Mutating a nanobody against Rho GTPase-activating protein 44

The target is the Rho-GAP domain of human Rho GTPase-activating protein 44: KPLEEHLTISGREIAFPIEACVTMLLECGMQEEGLFRVAPSASKLKKLKAALDCCVVDVQEYSADPHAIAGALKSYLRELPEPLMTFELYDEWIQASNVQEQDKKLQALWNACEKLPKANHNNIRYLIKFLSKLSEYQDVNKMTPSNMAIVLGPNLLWPQAEGNITEMMTTVSLQIVGIIEPIIQHADWFF

The starting nanobody, numbered sequentially along its chain: QVQLVESGGGLVQAGGSLRLSCAASGRTFNLLAMAWFRRAPGKEREFVAAIYEYVEKTYYTDSVKGRFTISRDHAKNTVSLQMNSLRPEDTAVYYCAALEYGEPDRSATWSWGQGTRVTVSA

This is the structural model for those sequences.
């Protein structure tokens, strides 16, 4: 179901799976080494995804496995009908990633971000603010903005059509990291 | 740099199955994807299958779709290729590959294993 439709039906500004996972991770996952990188328990992930679909989550049940929470958030983002950063803006995001000078690159990224539909912008802001806070614990959790961009970027933006697979994987992967990393690094400036 | 060691190659009759495995070691924390390529006698290396490291999204060349399945085991740090309904034209040396993200230059480069031979007899 498209993000805007889901939010309109539920009356929420932030998607429940995003808000619930971020809330739980703020409570129990900030110091967890390799959050978003380490694979979750398959059974706990499946159970949590079901609970999130029903909008009923027992926080205490998952507090001992932050990797399941991180995995569920990634799964929700990936399972959206289109990326949170949208297909419509895909080319603009990619063009911004190719800008060589840092200040002009940040401006191009900000311009693309401001064109997002309000629902998408609100949810990206919420998520990026969380990731920026998570990066403050990187000495313990080992999750730098670069690491987060690598593991989360493909869940936030992907091409609608595919060409040469190997060239797409090399070029697109670099471009996505080049988009997401600066946004996390400069979250206060963007949002 | 990541080091890649393939296993599981061999001789099999047409219609048969083989499972290739690739163990990854060394610098594995900056991997973006893992893949299988193959080189048939007298031909250039060609893409077979790939899987993103942190997203369960897979790709296959057309000639193997429905017959080959790539899978990733993060706990064992392996990537596997299940090859079913093998044909003589699948005969090749199969190479494991990993796409590494490099800092600070923001590079993405493929690292290669030594290869494992698969021969499919008529």
């Amino acid at each position: 179901k498209p993000l805007e439709e889901h939010l309109t039906i539920s009356g929420r500004e932030i998607a429940f799976p995003i808000e619930a996972c971020v809330t739980m991770l703020l409570e129990c996952g900030m110091q967890e080494e390799g959050l978003f990188r380490v694979a979750p328990s398959a059974s706990k992930l499946k159970k949590l995804k079901a609970a999130l679909d029903c909008c009923v989550v027992d926080v205490q049940e998952y507090s001992a496995d932050p990797h399941a929470i991180a995995g569920a958030l990634k799964s929700y983002l990936r399972e959206l009908p289109e990326p949170l950063m949208t297909f419509e803006l895909y080319d603009e995001w990619i063009q911004a990633s190719n800008v060589q000078e840092q200040d002009k690159k940040l401006q191009a990224l900000w311009n693309a971000c401001e064109k997002l539909p309000k629902a998408n912008h609100n949810n990206i802001r919420y998520l990026i603010k969380f990731l920026s806070k998570l990066s403050e614990y990187q000495d313990v959790n080992k999750m730098t903005p670069s690491n987060m961009a690598i593991v989360l970027g493909p869940n936030l933006l992907w091409p609608q059509a595919e060409g040469n697979i190997t060239e797409m994987m090399t070029t697109v992967s670099l471009q996505i990291v080049g988009i997401i990393e600066p946004i996390i690094q400069h979250a206060d400036w963007f949002f | 740099q990541v080091q890649l060691v393939e296993s599981g190659g061999g001789l099999v009759q047409a219609g048969g199955s083989l499972r290739l495995s690739c163990a990854a070691s060394g610098r594995t924390f900056n991997l973006l994807a893992m893949a299988w390529f193959r080189r048939a006698p007298g031909k250039e290396r060609e893409f077979v299958a790939a899987i993103y490291e942190y997203v369960e999204k897979t790709y296959y060349t057309d000639s193997v779709k429905g017959r080959f399945t790539i899978s990733r085991d993060h706990a064992k740090n392996t990537v596997s290729l299940q090859m079913n309904s093998l044909r003589p034209e699948d005969t090749a040396v199969y190479y494991c590959a990993a796409l590494e993200y490099g800092e600070p230059d923001r590079s993405a480069t493929w690292s290669w294993g030594q290869g494992t031979r698969v021969t499919v007899s008529a």

All structures and changes in binding here are computed predictions, unconfirmed by measurement.

Does A108Q favour binding or disfavour it? It is predicted to disfavour it slightly. Ala108 in the binder's CDR3 rests against the target's Thr170 and Leu174, whereas glutamine only grazes Leu174. A polar amide may suit this largely nonpolar spot poorly.

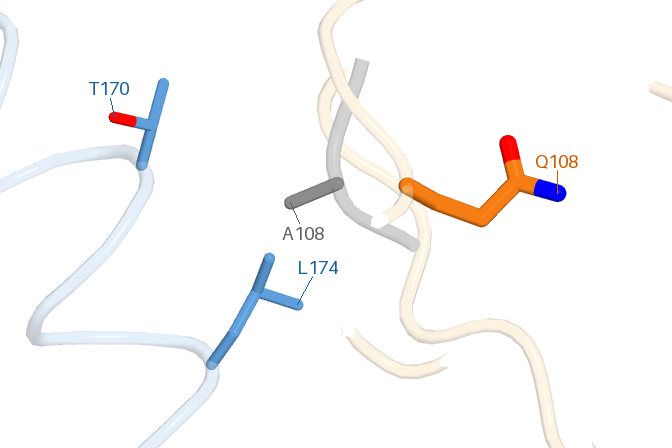
A108Q, with the old side chain gray, the new one orange, and target residues Thr170 and Leu174 blue. The close-ups each come from a single predicted structure, whose polar contacts are dashed; the discussion ignores those that don't recur across predictions.

Does L31I enhance binding to the target? No, predicted binding is about the same, so the binder keeps Leu31. Either side chain at this CDR1 position merely brushes the target's Ile150, which may be why the branching matters little.

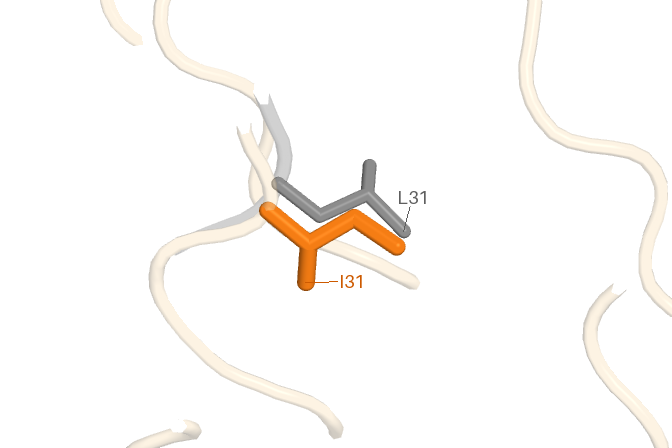
L31I, with no target residue near enough to draw.

So if I introduce Y101V, does binding go down? Yes, it is predicted to drop. Tyr101 in CDR3 lies against the target's Ile150, Leu174 and Val177, while the shorter valine reaches only Leu174. The binder's nearby Glu103 also loses its hydrogen bond to target Ser146.

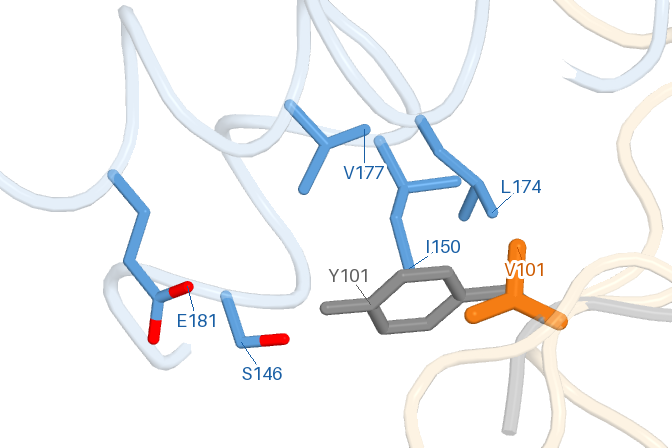
Y101V beside target Ser146, Ile150, Leu174, Val177 and Glu181.

Would ordering A108L give me a better binder than I have now? Yes, a better one is predicted, and it becomes the running best. Leucine touches target Thr170 and Leu174 as alanine does, but probably fills the space more fully. The binder's Glu103 also gains a hydrogen bond to target Thr144.

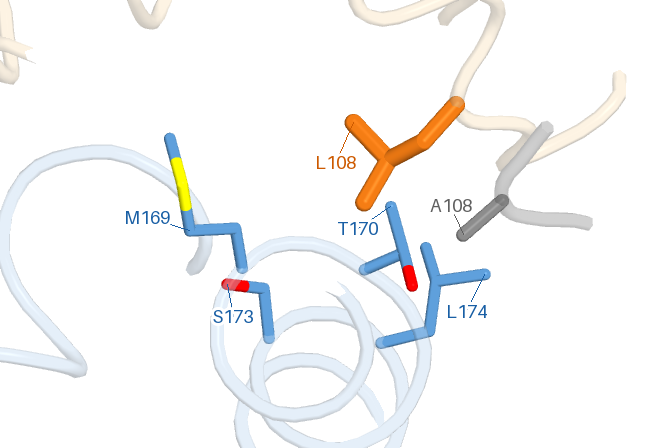
A108L beside target Met169, Thr170, Ser173 and Leu174.

Is the E103D variant a stronger binder than the running best? No, it is modelled as equivalent and is set aside. Aspartate keeps this CDR3 position's hydrogen bonds to target Thr144 and Ser146 but loses the bond to Asn147. A shorter acid seems sufficient.

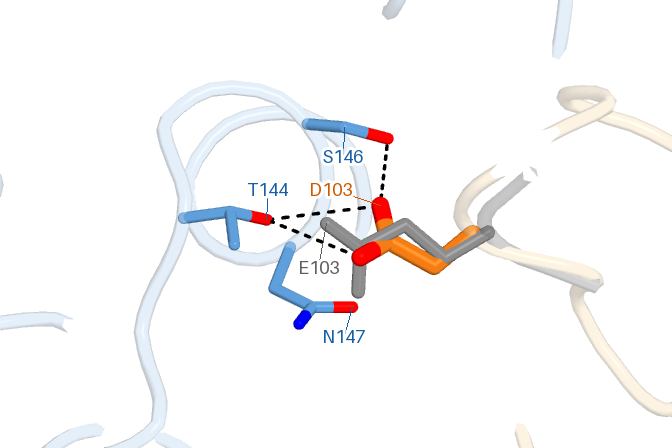
E103D with target Thr144, Ser146 and Asn147.

Is the effect of Y52M on affinity enhancing, neutral or detrimental? Neutral, by prediction, so tyrosine stays. Tyr52 in CDR2 leans on the target's Met169, while methionine only skims Met169 and Ser173. Contacts elsewhere are both gained and lost, and may balance.

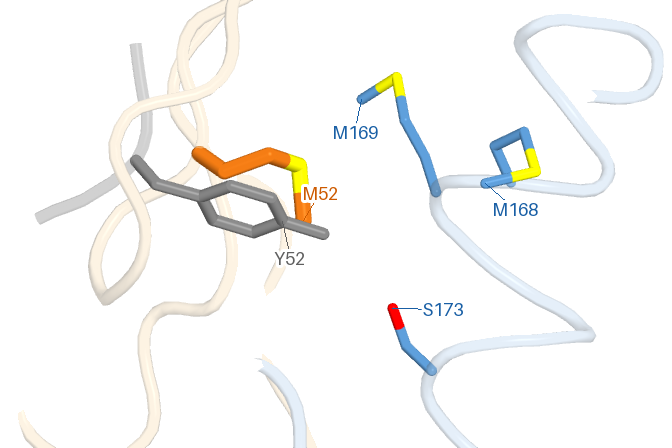
Y52M near target Met168, Met169 and Ser173.

Does Y101L favour binding or disfavour it? It strongly disfavours it in the prediction. Leucine contacts target Ile150 just as tyrosine does, so that contact cannot explain the fall. The binder's Glu103 loses its hydrogen bonds to target Thr144 and Ser146, suggesting that tyrosine helps position the loop.

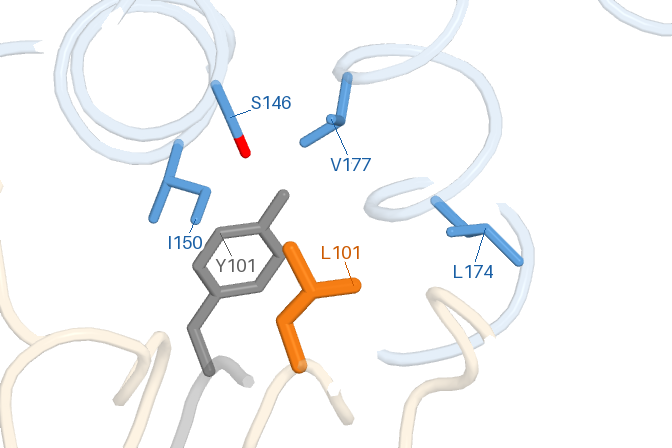
Y101L with target Ser146, Ile150, Leu174 and Val177.

Does the R106Y variant enhance binding? No, it greatly reduces predicted binding. Arg106 in CDR3 forms a salt bridge with the target's Glu181. Tyrosine instead touches target Ser146, Ile150 and Val177 and hydrogen bonds to the Ser146 backbone, which apparently cannot make up for the lost charge pair.

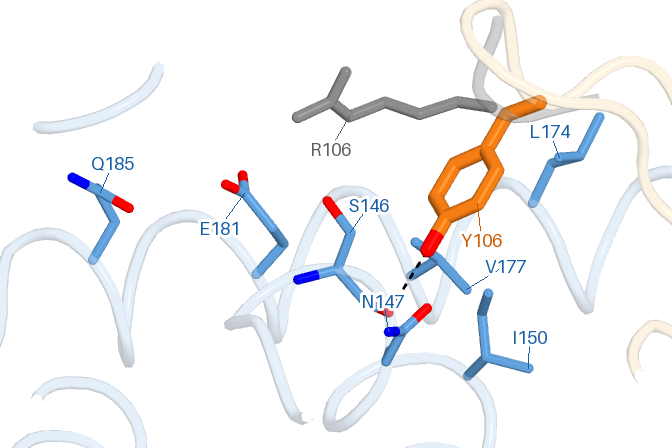
R106Y among target residues including Ser146, Ile150, Val177 and Glu181.

If I introduce Y54W, does binding go down? Yes, computed binding drops. Tyr54 in CDR2 sits against target Arg37 and Val151, with a hydrogen bond to Arg37 and a backbone hydrogen bond to target Lys74. Tryptophan lies along target Arg37, Val38 and Ala39 without those bonds, perhaps too bulky to sit as tyrosine does.

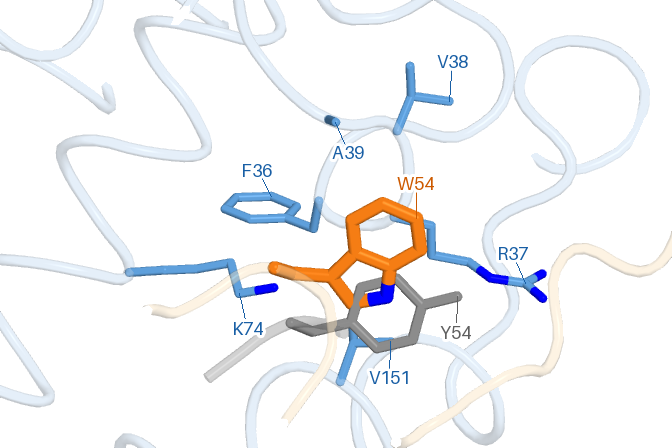
Y54W among target residues including Arg37, Val38, Ala39, Lys74 and Val151.

Would ordering L32M give me a better binder? No, a worse one is expected. Leucine and methionine at this CDR1 position both meet target Ile150, so the direct contact leaves the result unexplained. Farther off, the binder loses some packing against target Thr166, Met169 and Thr170.

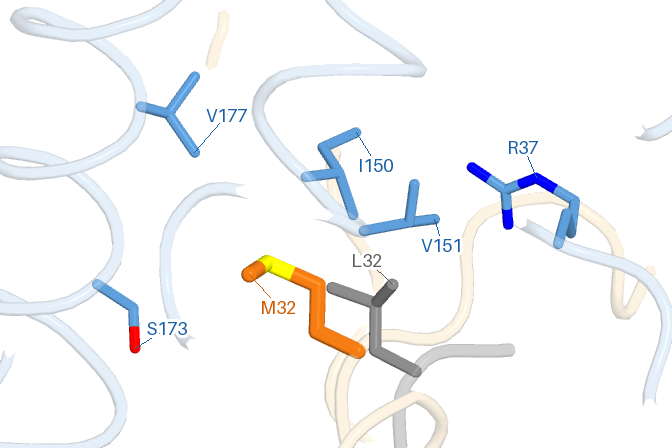
L32M with target Arg37, Ile150, Val151, Ser173 and Val177.

Is the F29I variant a stronger binder than the running best? No, it is predicted to be equivalent, and the binder keeps Phe29. Either CDR1 residue touches target Arg37 and makes a backbone hydrogen bond to it, which should not require an aromatic ring.

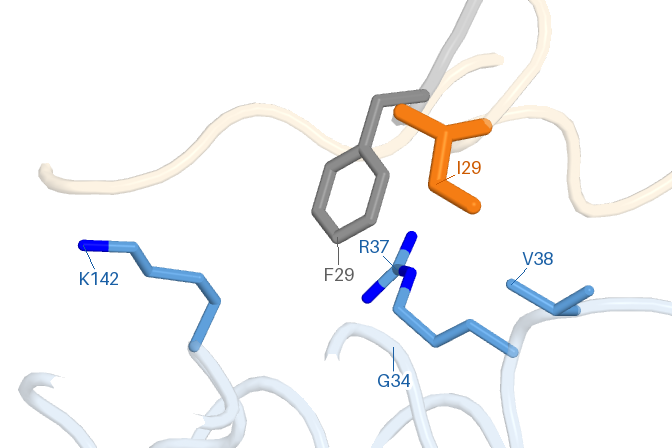
F29I near target Gly34, Arg37, Val38 and Lys142.

How would you classify L108Y: enhancing, neutral or detrimental? Severely detrimental to predicted affinity. Leucine nestles against target Thr170 and Leu174, but the tyrosine variant cannot be placed reliably on the target, leaving no contacts to compare. The ring may simply be too large.

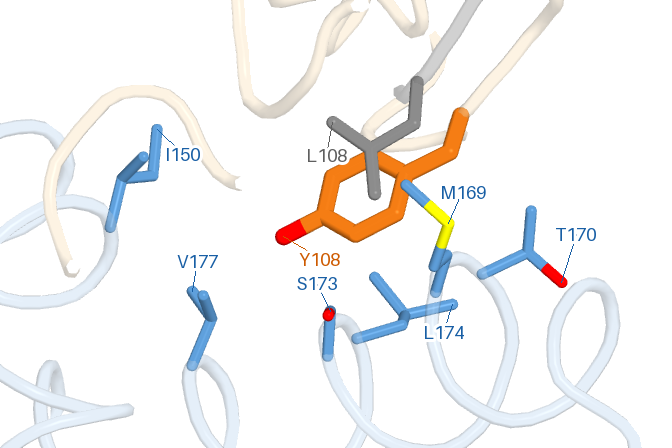
L108Y among target residues including Thr170, Ser173 and Leu174.

Does K57I favour binding or disfavour it? It is predicted to favour it, and joins A108L in the running best. Lys57 in CDR2 forms a salt bridge with target Glu162, which isoleucine trades for packing against target Arg78. Removing a positive charge near that arginine may help, as may new contact between the binder's Tyr59 and target Met169.

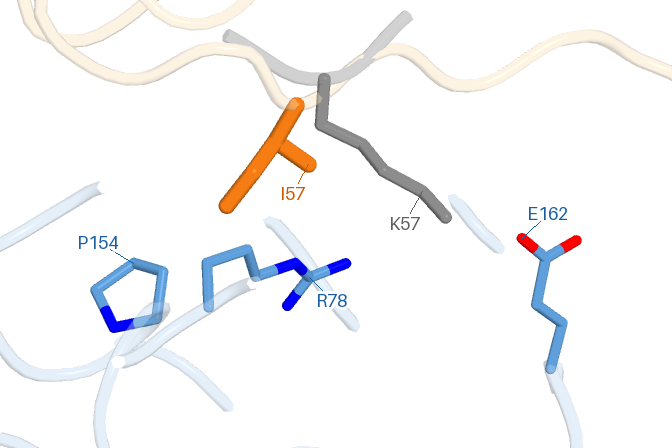
K57I with target Arg78, Pro154 and Glu162.

Does E103K enhance binding to the target? No, it sharply reduces modelled binding. The binder's Glu103 hydrogen bonds to target Thr144 and Asn147, while lysine keeps only the Asn147 bond. Since aspartate is tolerated, this polar patch seems to prefer an acidic hydrogen bond acceptor.

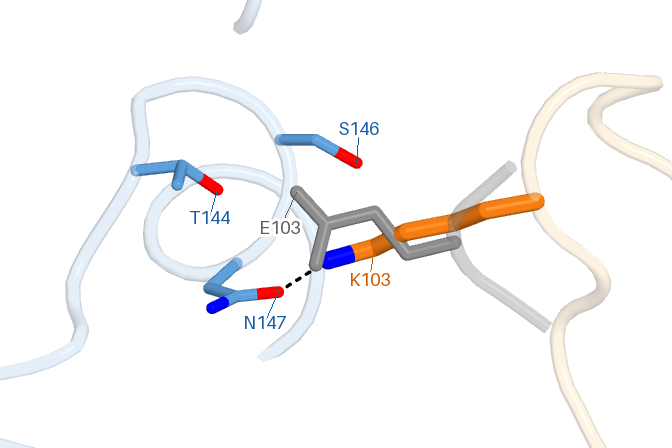
E103K beside target Thr144, Ser146 and Asn147.

So if I introduce L108K, does binding go down? Yes, it is predicted to drop steeply. In the running best, leucine contacts target Ile150, Thr170 and Leu174. Lysine scarcely reaches Leu174, and the binder shifts on the target, plausibly because burying a charge here is costly.

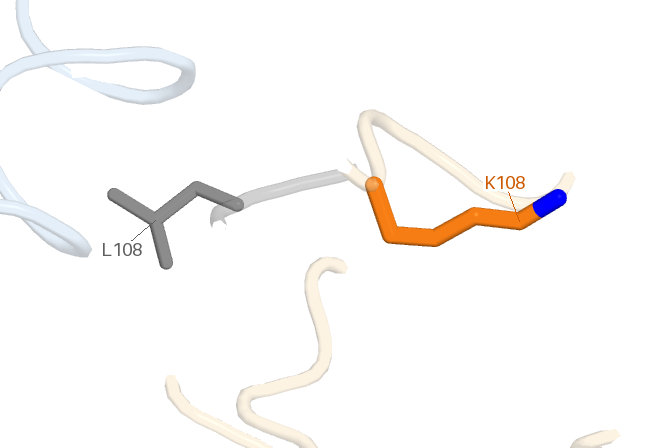
L108K, with the old binder laid onto the new pose and no target residue near enough to draw.

Would ordering L32Y give me a better binder than I have now? Yes, slightly better by prediction, and the mutation is carried forward. Tyrosine preserves leucine's contact with target Ile150 and adds packing and a hydrogen bond to target Ser173. Its hydroxyl, which leucine and methionine lack, may supply the small gain.

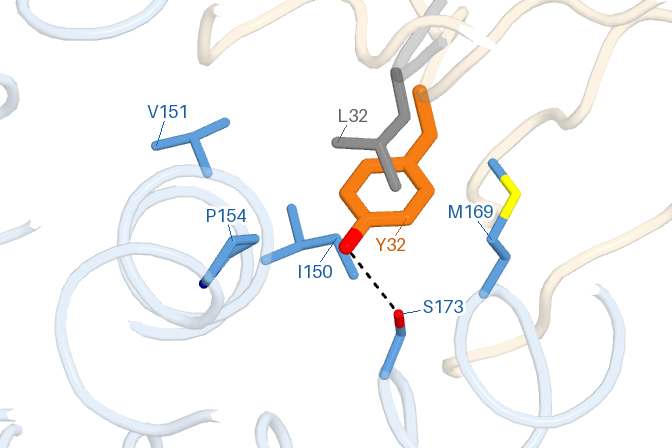
L32Y with target Ile150, Val151, Pro154, Met169 and Ser173.

Is the Y101W variant a stronger binder than the running best? No, it is computed to be weaker. Going into this round, the binder's Tyr101 touches target Ile150 and Leu174 and hydrogen bonds to Ser146. Tryptophan extends the packing to target Val177 but loses that bond, and the binder's Glu103 lets go of target Thr144 and Asn147. Extra nonpolar surface seems a poor exchange for these polar contacts.

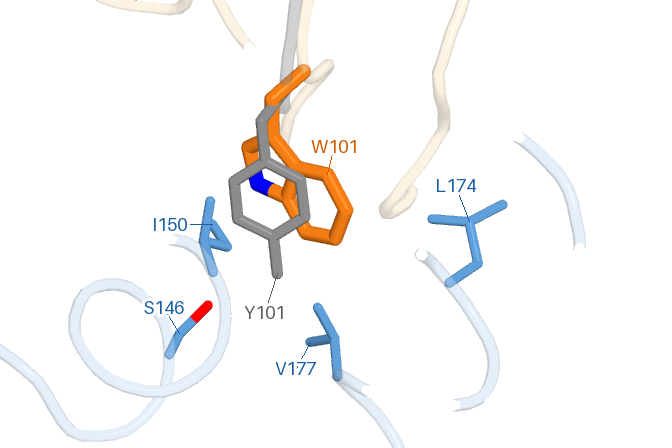
Y101W beside target Ser146, Ile150, Leu174 and Val177.

The overall best carries L32Y, K57I and A108L, and is predicted to bind far better than the start: QVQLVESGGGLVQAGGSLRLSCAASGRTFNLYAMAWFRRAPGKEREFVAAIYEYVEITYYTDSVKGRFTISRDHAKNTVSLQMNSLRPEDTAVYYCAALEYGEPDRSLTWSWGQGTRVTVSA

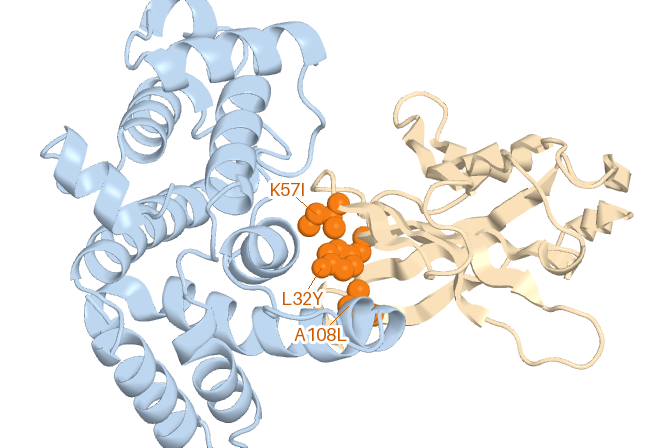
The final complex, with the target pale blue, the binder pale orange and the side chains that differ from the start as orange spheres.

What does this target want from a binder? The predictions favour a medium-sized nonpolar side chain at binder position 108, with leucine against target Thr170 and Leu174. Elsewhere in CDR3 they favour tyrosine at 101, which combines packing with hydrogen bonding, an acid at 103 for the patch around target Thr144, and arginine at 106 to pair with target Glu181.

In the binder's other loops, they favour Tyr54 beside target Arg37, isoleucine over lysine at 57 beside target Arg78, and, slightly, Tyr32 reaching target Ser173. Binder positions 29, 31 and 52 each tolerate the replacement tried. The binder's Phe37, Phe47, Tyr59, Leu99 and Trp110 cover the target helix from Ile165 to Thr170, though no round tests them.

The predictions argue against glutamine and especially lysine or tyrosine at binder position 108, reversing the charge at 103, tyrosine at 106, and methionine at 32. They also disfavour enlarging the binder's Tyr54 or Tyr101 to tryptophan, or shrinking Tyr101 to an aliphatic side chain.